Fitting an antibody to a Desulfobacter VapC toxin

A phenylalanine in a loop near the C-terminus stands out at this binding site, ending a run of three aromatic residues. It belongs to a VapC family toxin from a Desulfobacter type II toxin-antitoxin system. Every structure and binding effect described here is computed, and none is measured.

Target sequence: MIFLDTCALLYYAFERKQLSFTATRKIEENDGFLISSISIWEIGIKIKKGKLNIPISLQEFISKLHQVHHFYILSIDEKIWMDSLNLVWDHRDPADRVIVASAGANHMELLTSDRIILDFYFKAVW

Starting antibody Fv: VH: QVQLVESGPGRVKPSQTLSLTCTVSGDSVSNADNHWNWIRQPAGKELEWIGRINYRGYTGYNPSLKSRVTISVDRSKNEFSLTLNSVTAADTAVYFCGRLHQKTGLDYWGQGTLVTVSS VL: AIQMTQSPSTLSASVGDRVTITCRASQDVYKFLAWYQQKPGKAPKLLIYDADTLASGVPTRFSGSGSGTEFTLTISSLQPDDFASYYCQQSYGPITFGRGTKVEIK

Co-folded model of the target and the binder:
């Protein structure tokens, strides 16, 4: 199982050429994927702001994700919210903090191209 | 079977640059599962992590040292290196290189090399 | 930075004693916690990773426990080879070590 951040999810779904060699290998080596439900929020907000265009509706995209074998969308409970607030990390992006806390709580590798996440989370890979 | 060996000058003058090299055998610096680390220990004091580099050259540094440190990898020589700028007596320590394996932790260490910062 | 508070700083024990060393993290580090043994003039040696997993070739008298912010290294029956310094280390964020525990002969 490997955790994807929002950008890694979008690359996997729509822009596979943007995946690094390591990212492609990690995807091939894992039998399943997780995302935080906050990634849905991030995608939705970017579409509403005109900063992201995907070829299908967000609702259709989520529906297709549920059809992917061993693909899971994790809810955010109060423990993960509190963990994200308490990270000893000066990065303020709420989505990144929730994603990193969720990956850590599940002891999982996190696929991300974000240098700020790669600098912080030991199991972050790209 | 995996071995790491530090090399470099044992003495550096204040305000100059400390440079060390770690030679890796029994594994490759191009192995995607590993990060290559520098750690130091002043005499009788705590271990301090300096930073790491992976096979793609992506680095992570100790925030307290980040402005002075550079770590690099030489795939052709199967080596990785530390550069620490503007050294002071506080940088006097035994310097270790170490392999951080993705699944286990810092599982192989070099034997260490003493670097003394003095006039 | 994530602070690791290790106790005690020094511990006197005899061969055969049960030894317990504790480590506290300043934030949740889940199970991203390792323990190392270091003898004078030598590099640290990995004992435990993922809080409770014994590294290859390490005697079974060593065990680790804990998660989150509280962790323990236990030596069930101290042997002559076990007089050394012990360090905890978190790897959830940028790596930090505890200050060490020196286990000395009583």
């Amino acid at each position: 199982m490997i955790f994807l951040d929002t950008c890694a999810l979008l690359y996997y779904a729509f822009e596979r050429k943007q995946l690094s060699f390591t990212a492609t290998r990690k995807i091939e080596e894992n039998d399943g994927f997780l995302i935080s439900s906050i990634s849905i929020w991030e995608i939705g907000i970017k579409i509403k702001k005109g900063k992201l265009n995907i070829p299908i509706s967000l609702q259709e995209f989520i529906s297709k994700l549920h059809q992917v074998h061993h693909f899971y969308i994790l809810s955010i409970d109060e423990k993960i919210w509190m963990d994200s607030l308490n990270l000893v990390w000066d990065h303020r992006d709420p989505a990144d903090r929730v994603i990193v806390a969720s990956a850590g709580a599940n002891h999982m590798e996190l696929l991300t191209s974000d240098r700020i996440i790669l600098d912080f989370y030991f199991k972050a890979v790209w | 079977q995996v071995q790491l060996v530090e090399s470099g000058p044992g003495r550096v003058k204040p305000s100059q640059t400390l440079s060390l090299t770690c030679t890796v055998s029994g594994d490759s610096v191009s192995n995607a599962d590993n990060h290559w680390n520098w750690i130091r220990q002043p005499a009788g004091k705590e271990l301090e992590w300096i930073g790491r580099i992976n096979y793609r050259g992506y680095t992570g540094y100790n925030p307290s040292l980040k402005s002075r440190v550079t770590i690099s990898v030489d795939r052709s020589k199967n080596e990785f290196s530390l550069t620490l700028n503007s050294v002071t007596a506080a940088d006097t320590a035994v310097y270790f290189c170490g392999r951080l394996h993705q699944k286990t932790g810092l599982d192989y260490w070099g034997q260490g090399t003493l670097v003394t910062v003095s006039s | 930075a994530i602070q690791m508070t290790q106790s005690p700083s020094t511990l006197s024990a005899s061969v055969g004693d049960r030894v317990t060393i504790t480590c506290r993290a300043s934030q949740d580090v889940y199970k991203f916690l390792a323990w190392y043994q270091q003898k004078p003039g030598k590099a640290p040696k990995l004992l435990i990773y993922d809080a409770d997993t014994l590294a290859s070739g390490v005697p079974t008298r060593f065990s680790g426990s804990g998660s989150g912010t509280e962790f323990t290294l236990t030596i069930s029956s101290l042997q002559p080879d076990d007089f050394a310094s012990y360090y905890c280390q978190q790897s959830y964020g940028p790596i930090t070590f505890g200050r060490g525990t020196k286990v000395e002969i009583k």

Antibody residues carry H: for the heavy chain or L: for the light, and target residues have no prefix. Numbering is sequential along each chain. Initially, H:Leu100, L:Phe32 and L:Ser91 gather around that phenylalanine, Phe122.

Trial 1. What follows from changing H:histidine 35 to asparagine in CDR-H1 and L:proline 94 to alanine in CDR-L3?

Prediction: A large loss. Originally H:His35 grazes Phe122 and L:Pro94 rests against Phe120. Proline may hold its loop in shape, but the variant cannot be placed reliably, so the cause is uncertain.

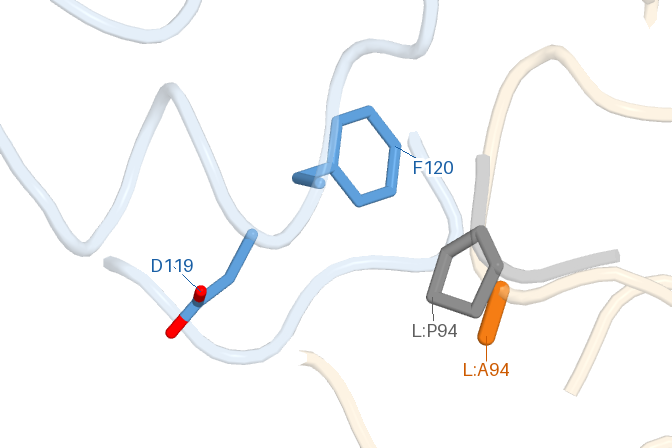
L:proline 94 to alanine beside Asp119 and Phe120, with the old side chain gray, the new one orange and target residues blue. These views use one predicted model apiece and draw its polar contacts as dashes; the text follows the consensus of the predictions, so the two can differ.

Trial 2. How does the starting design respond to H:arginine 56 to threonine in CDR-H2, with L:proline 94 to asparagine?

Prediction: Binding is much weaker. H:Arg56 only brushes Ser20, Phe21, Thr22 and Trp126, and the new contacts are unclear. Losing the proline is common to both trials so far, which suggests, without proving, that its ring matters beside Phe120.

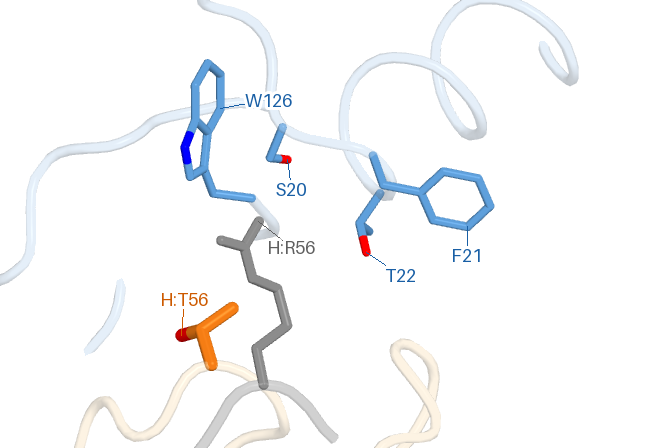
H:arginine 56 to threonine, with Ser20, Phe21, Thr22 and Trp126.

Trial 3. What about H:tyrosine 58 to lysine in CDR-H2 and L:tyrosine 30 to arginine in CDR-L1?

Prediction: The pair is strongly deleterious, and the start remains the running best. H:Tyr58 lies against Arg115, while L:Tyr30 hydrogen-bonds to Asp83 and covers Gly104 and Ala105. No dependable structure emerges, but lysine may repel Arg115, and arginine may cover small helical residues less well than a flat ring.

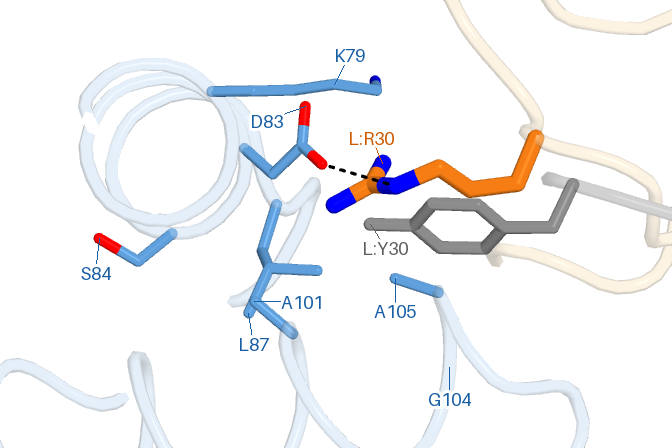
L:tyrosine 30 to arginine near Lys79, Asp83, Gly104 and Ala105.

Trial 4. What comes of H:tyrosine 55 to histidine in CDR-H2 and L:aspartate 28 to asparagine in CDR-L1?

Prediction: A gain, and both edits enter the running best. Histidine keeps the hydrogen bond to Thr22 with less packing. L:Asp28 forms a salt bridge with Lys79 but sits near the negative Asp83, whereas neutral asparagine only skims both, possibly relieving repulsion. Elsewhere, H:Tyr58 reaches Leu118 and L:Tyr30 bonds to the Ala101 backbone.

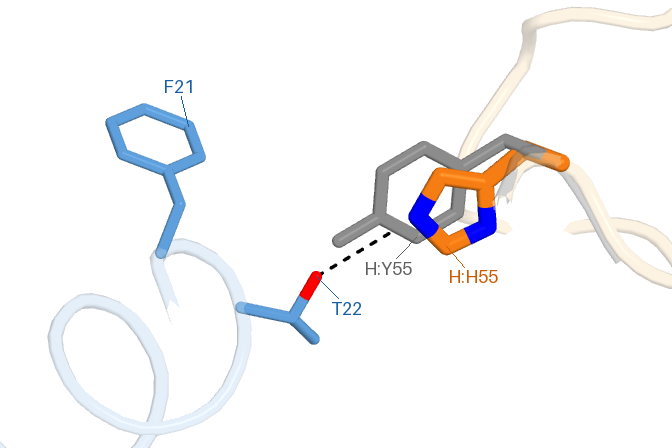
H:tyrosine 55 to histidine beside Phe21 and Thr22.

Trial 5. How do H:tyrosine 58 to phenylalanine and, in CDR-L3, L:glycine 93 to leucine fare?

Prediction: The variant is far inferior by the score. Phenylalanine still meets Arg115 and Leu118, and leucine presses against Phe120, which glycine hardly reaches, so these contacts do not explain the loss. Added bulk may shift the light chain, since L:Ile2 leaves Val88, L:Gln27 leaves Leu87 and L:Tyr30 loses its Ala101 bond.

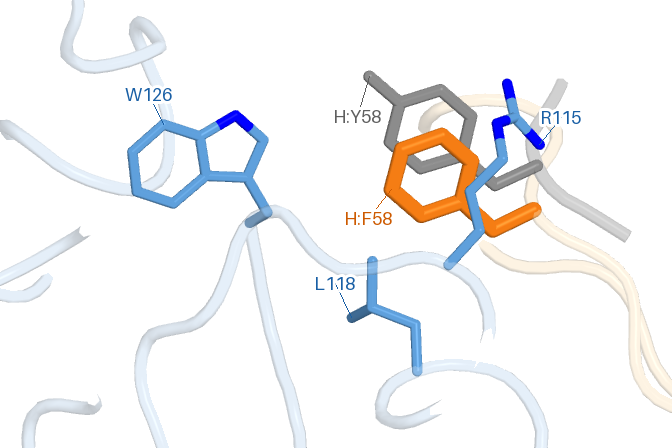
H:tyrosine 58 to phenylalanine, with Arg115, Leu118 and Trp126.

Trial 6. What is the effect of H:glycine 60 to methionine in CDR-H2 and L:phenylalanine 32 to tryptophan in CDR-L1?

Prediction: A large loss. H:Gly60 scarcely meets Asp119, but L:Phe32 nestles among Gly104, His107, Tyr121, Phe122 and Lys123. Tryptophan may fit that niche poorly, although the modelled complex is too uncertain to tell.

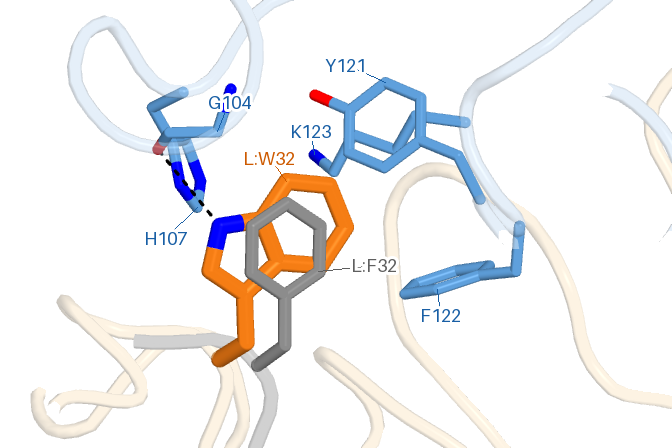
L:phenylalanine 32 to tryptophan among Gly104, His107, Tyr121, Phe122 and Lys123.

Trial 7. What if L:phenylalanine 32 to tryptophan comes with L:glycine 93 to tyrosine instead?

Prediction: Binding is again much weaker, with no trustworthy placement. Both edits enlarge residues facing the aromatic stretch from Phe120 to Phe122, so crowding is plausible.

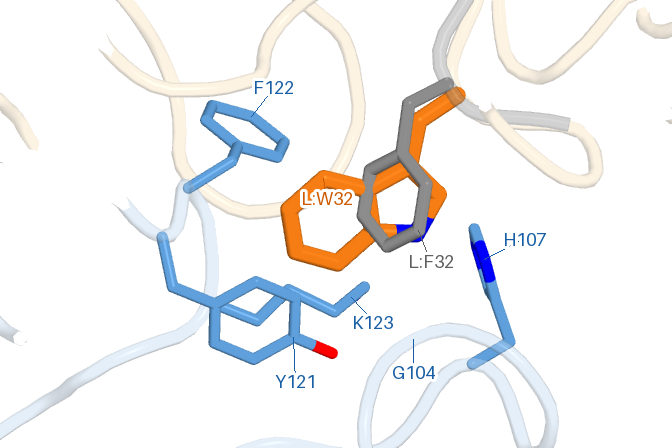
L:phenylalanine 32 to tryptophan, overlaid on the earlier design's pose near His107, Tyr121 and Phe122.

Trial 8. What happens with H:histidine 35 to lysine and, in CDR-H3, H:glutamine 102 to leucine?

Prediction: The pair is beneficial and is carried forward. In the running best neither old residue engages the target firmly. Lysine's long side chain hydrogen-bonds to the backbone of Phe122 and Ala124, while leucine lies against Phe122 and Val125 and bonds to Lys123 through its own backbone. H:Arg56 also settles against Trp126. This hold on the terminal loop apparently outweighs the hydrogen bonds lost from H:Arg52 to Leu118 and from L:Tyr92 to Phe122.

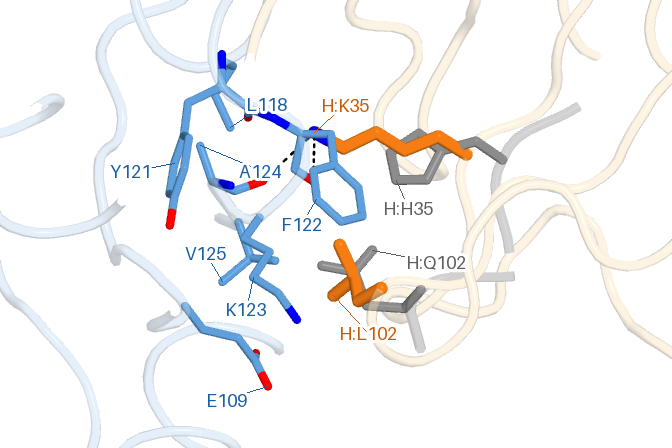
H:glutamine 102 to leucine and H:histidine 35 to lysine, with Phe122, Lys123, Ala124 and Val125.

Trial 9. Where do H:glycine 60 to tyrosine and, in CDR-L3, L:tyrosine 92 to methionine lead?

Prediction: Binding is stronger, and this becomes the running best. H:Tyr60 lays a ring against Asp119 and Phe120, probably filling space that glycine leaves empty. Methionine retains Phe120 and Tyr121 but gives up Leu87, Gly104 and a hydrogen bond to the Val100 backbone. New backbone hydrogen bonds, from H:Thr59 to Arg115 and L:Gly93 to Phe120, may offset this and other lost packing, including that of H:Leu102 against Phe122.

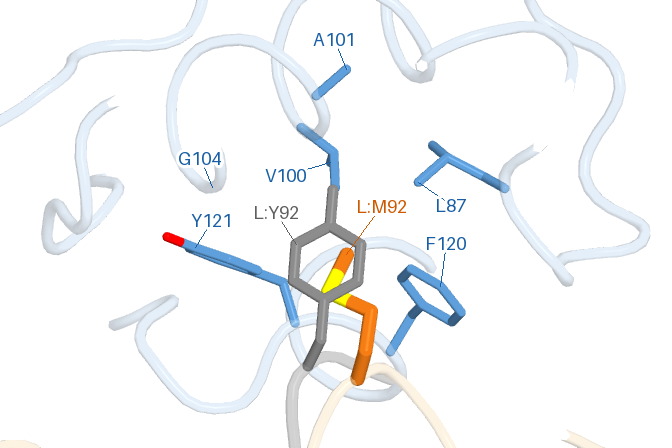
L:tyrosine 92 to methionine near Leu87, Val100, Phe120 and Tyr121.

Trial 10. How does L:phenylalanine 32 to tryptophan do alongside L:serine 91 to phenylalanine in CDR-L3?

Prediction: This is a far poorer predicted binder. Tryptophan picks up Phe120 but loses His107 and Lys123, while L:Phe91 meets Phe122 as serine does. The L:Gly93 bond to Phe120 disappears and H:Asp33 approaches the like-charged Glu109, suggesting that the larger rings displace the antibody.

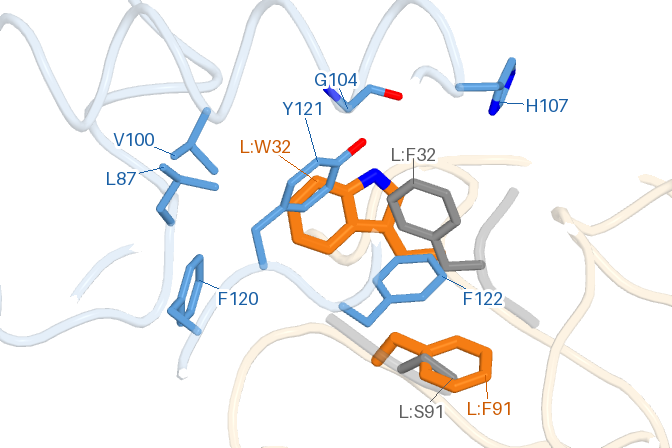
L:phenylalanine 32 to tryptophan and L:serine 91 to phenylalanine, with His107, Phe120, Tyr121 and Phe122.

Trial 11. What results from H:aspartate 33 to serine in CDR-H1 and H:leucine 102 to isoleucine?

Prediction: A loss. Short, neutral serine forfeits the salt bridges to Arg25 and Lys26. Isoleucine keeps Lys123 but trades nonpolar Val125 for charged Glu109, a less natural partner. Either edit could be responsible.

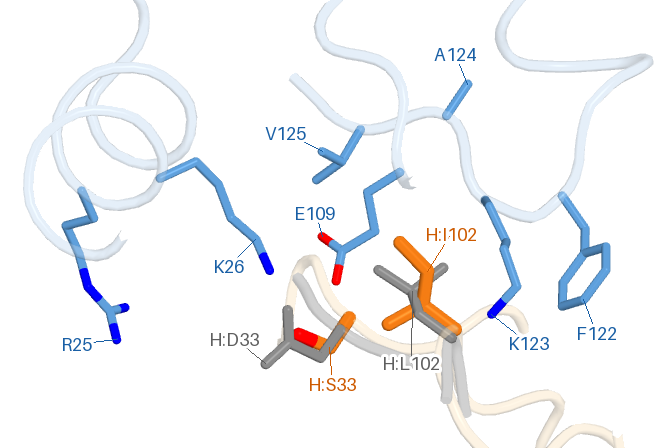
H:leucine 102 to isoleucine and H:aspartate 33 to serine, with Arg25, Lys26, Glu109 and Val125.

Trial 12. What about H:arginine 52 to serine in CDR-H2, with L:phenylalanine 32 to isoleucine?

Prediction: Together they are strongly deleterious. Serine drops arginine's hydrogen bond to the Asp119 backbone and merely grazes Phe122. Isoleucine keeps Tyr121 and Lys123 but loses Gly104, His107 and Phe122. Other contacts rearrange, seemingly without making up for the smaller side chains.

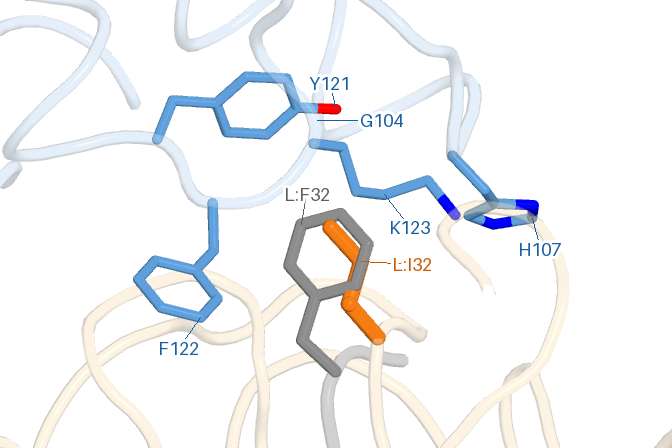
L:phenylalanine 32 to isoleucine among Gly104, His107, Tyr121, Phe122 and Lys123.

Trial 13. What follows from H:alanine 32 to serine in CDR-H1 and returning L:methionine 92 to tyrosine?

Prediction: Binding is weaker. Serine stays against Thr22 and adds a hydrogen bond to Arg25, while tyrosine recovers Leu87, Gly104 and bonds to Val100 and Phe122. These additions do not explain the decline. The cost may lie elsewhere, as H:Tyr60 loses its packing with Phe120, L:Gly93 its bond to Phe120, and H:His55 its bond to the Trp126 backbone.

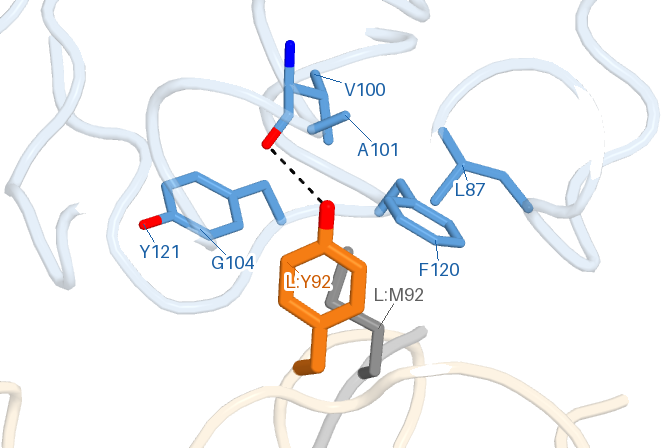
L:methionine 92 to tyrosine near Leu87, Val100, Gly104 and Phe120.

Trial 14. How do H:arginine 52 to methionine and L:phenylalanine 32 to tyrosine fare?

Prediction: A large loss, with no reliable structure to explain it. Methionine cannot donate arginine's hydrogen bond to Asp119, and tyrosine's hydroxyl may lack room in the niche by Gly104 and His107.

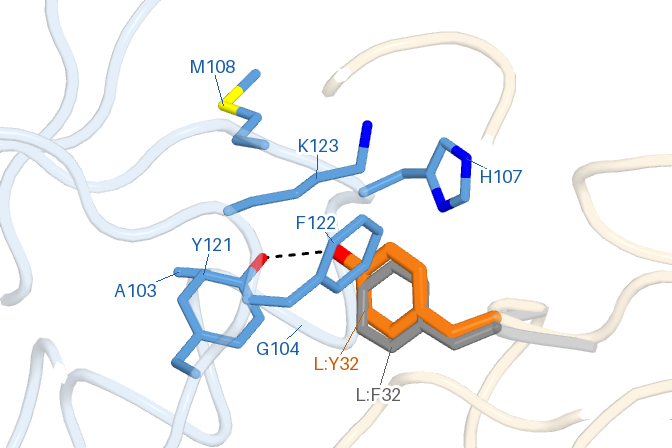
L:phenylalanine 32 to tyrosine near Gly104, His107, Tyr121 and Phe122.

The overall best is the design from trial 9, a far better predicted binder than the start. It carries H:Lys35, H:His55, H:Tyr60, H:Leu102, L:Asn28 and L:Met92.

Final antibody Fv: VH: QVQLVESGPGRVKPSQTLSLTCTVSGDSVSNADNKWNWIRQPAGKELEWIGRINHRGYTYYNPSLKSRVTISVDRSKNEFSLTLNSVTAADTAVYFCGRLHLKTGLDYWGQGTLVTVSS VL: AIQMTQSPSTLSASVGDRVTITCRASQNVYKFLAWYQQKPGKAPKLLIYDADTLASGVPTRFSGSGSGTEFTLTISSLQPDDFASYYCQQSMGPITFGRGTKVEIK

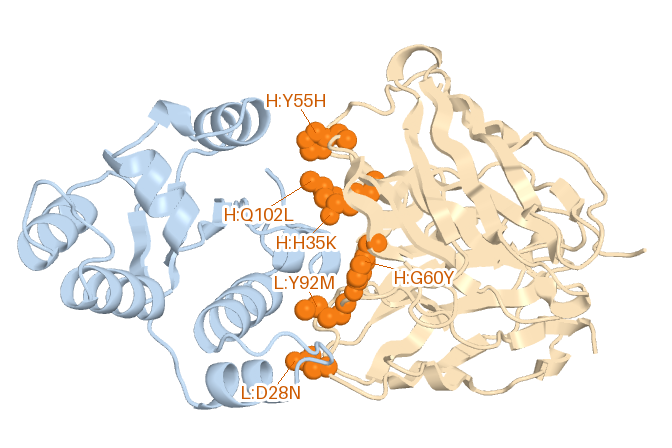
The whole final complex, with the target pale blue, the antibody pale orange and side chains that differ from the start as orange spheres.

The predictions favor a binder that wraps the target from Asp119 to Trp126, although paired edits leave each residue's share uncertain. Nonpolar or aromatic side chains at H:Tyr60, H:Leu100, H:Leu102, L:Phe32 and L:Met92 cover that stretch, while the donors H:Lys35, H:Arg52 and H:His55 bond to its backbone. Around it, they favor acidic H:Asp33 facing Arg25 and Lys26, rings at H:Tyr58 and L:Tyr30 against the helices, and neutral L:Asn28 near Asp83.

The predictions argue against replacing L:Phe32, since every variant that does so suffers a large computed loss. They also discourage adding bulk at L:Ser91 or L:Gly93, removing L:Pro94, and gaining contacts elsewhere at the expense of the fit around Phe120.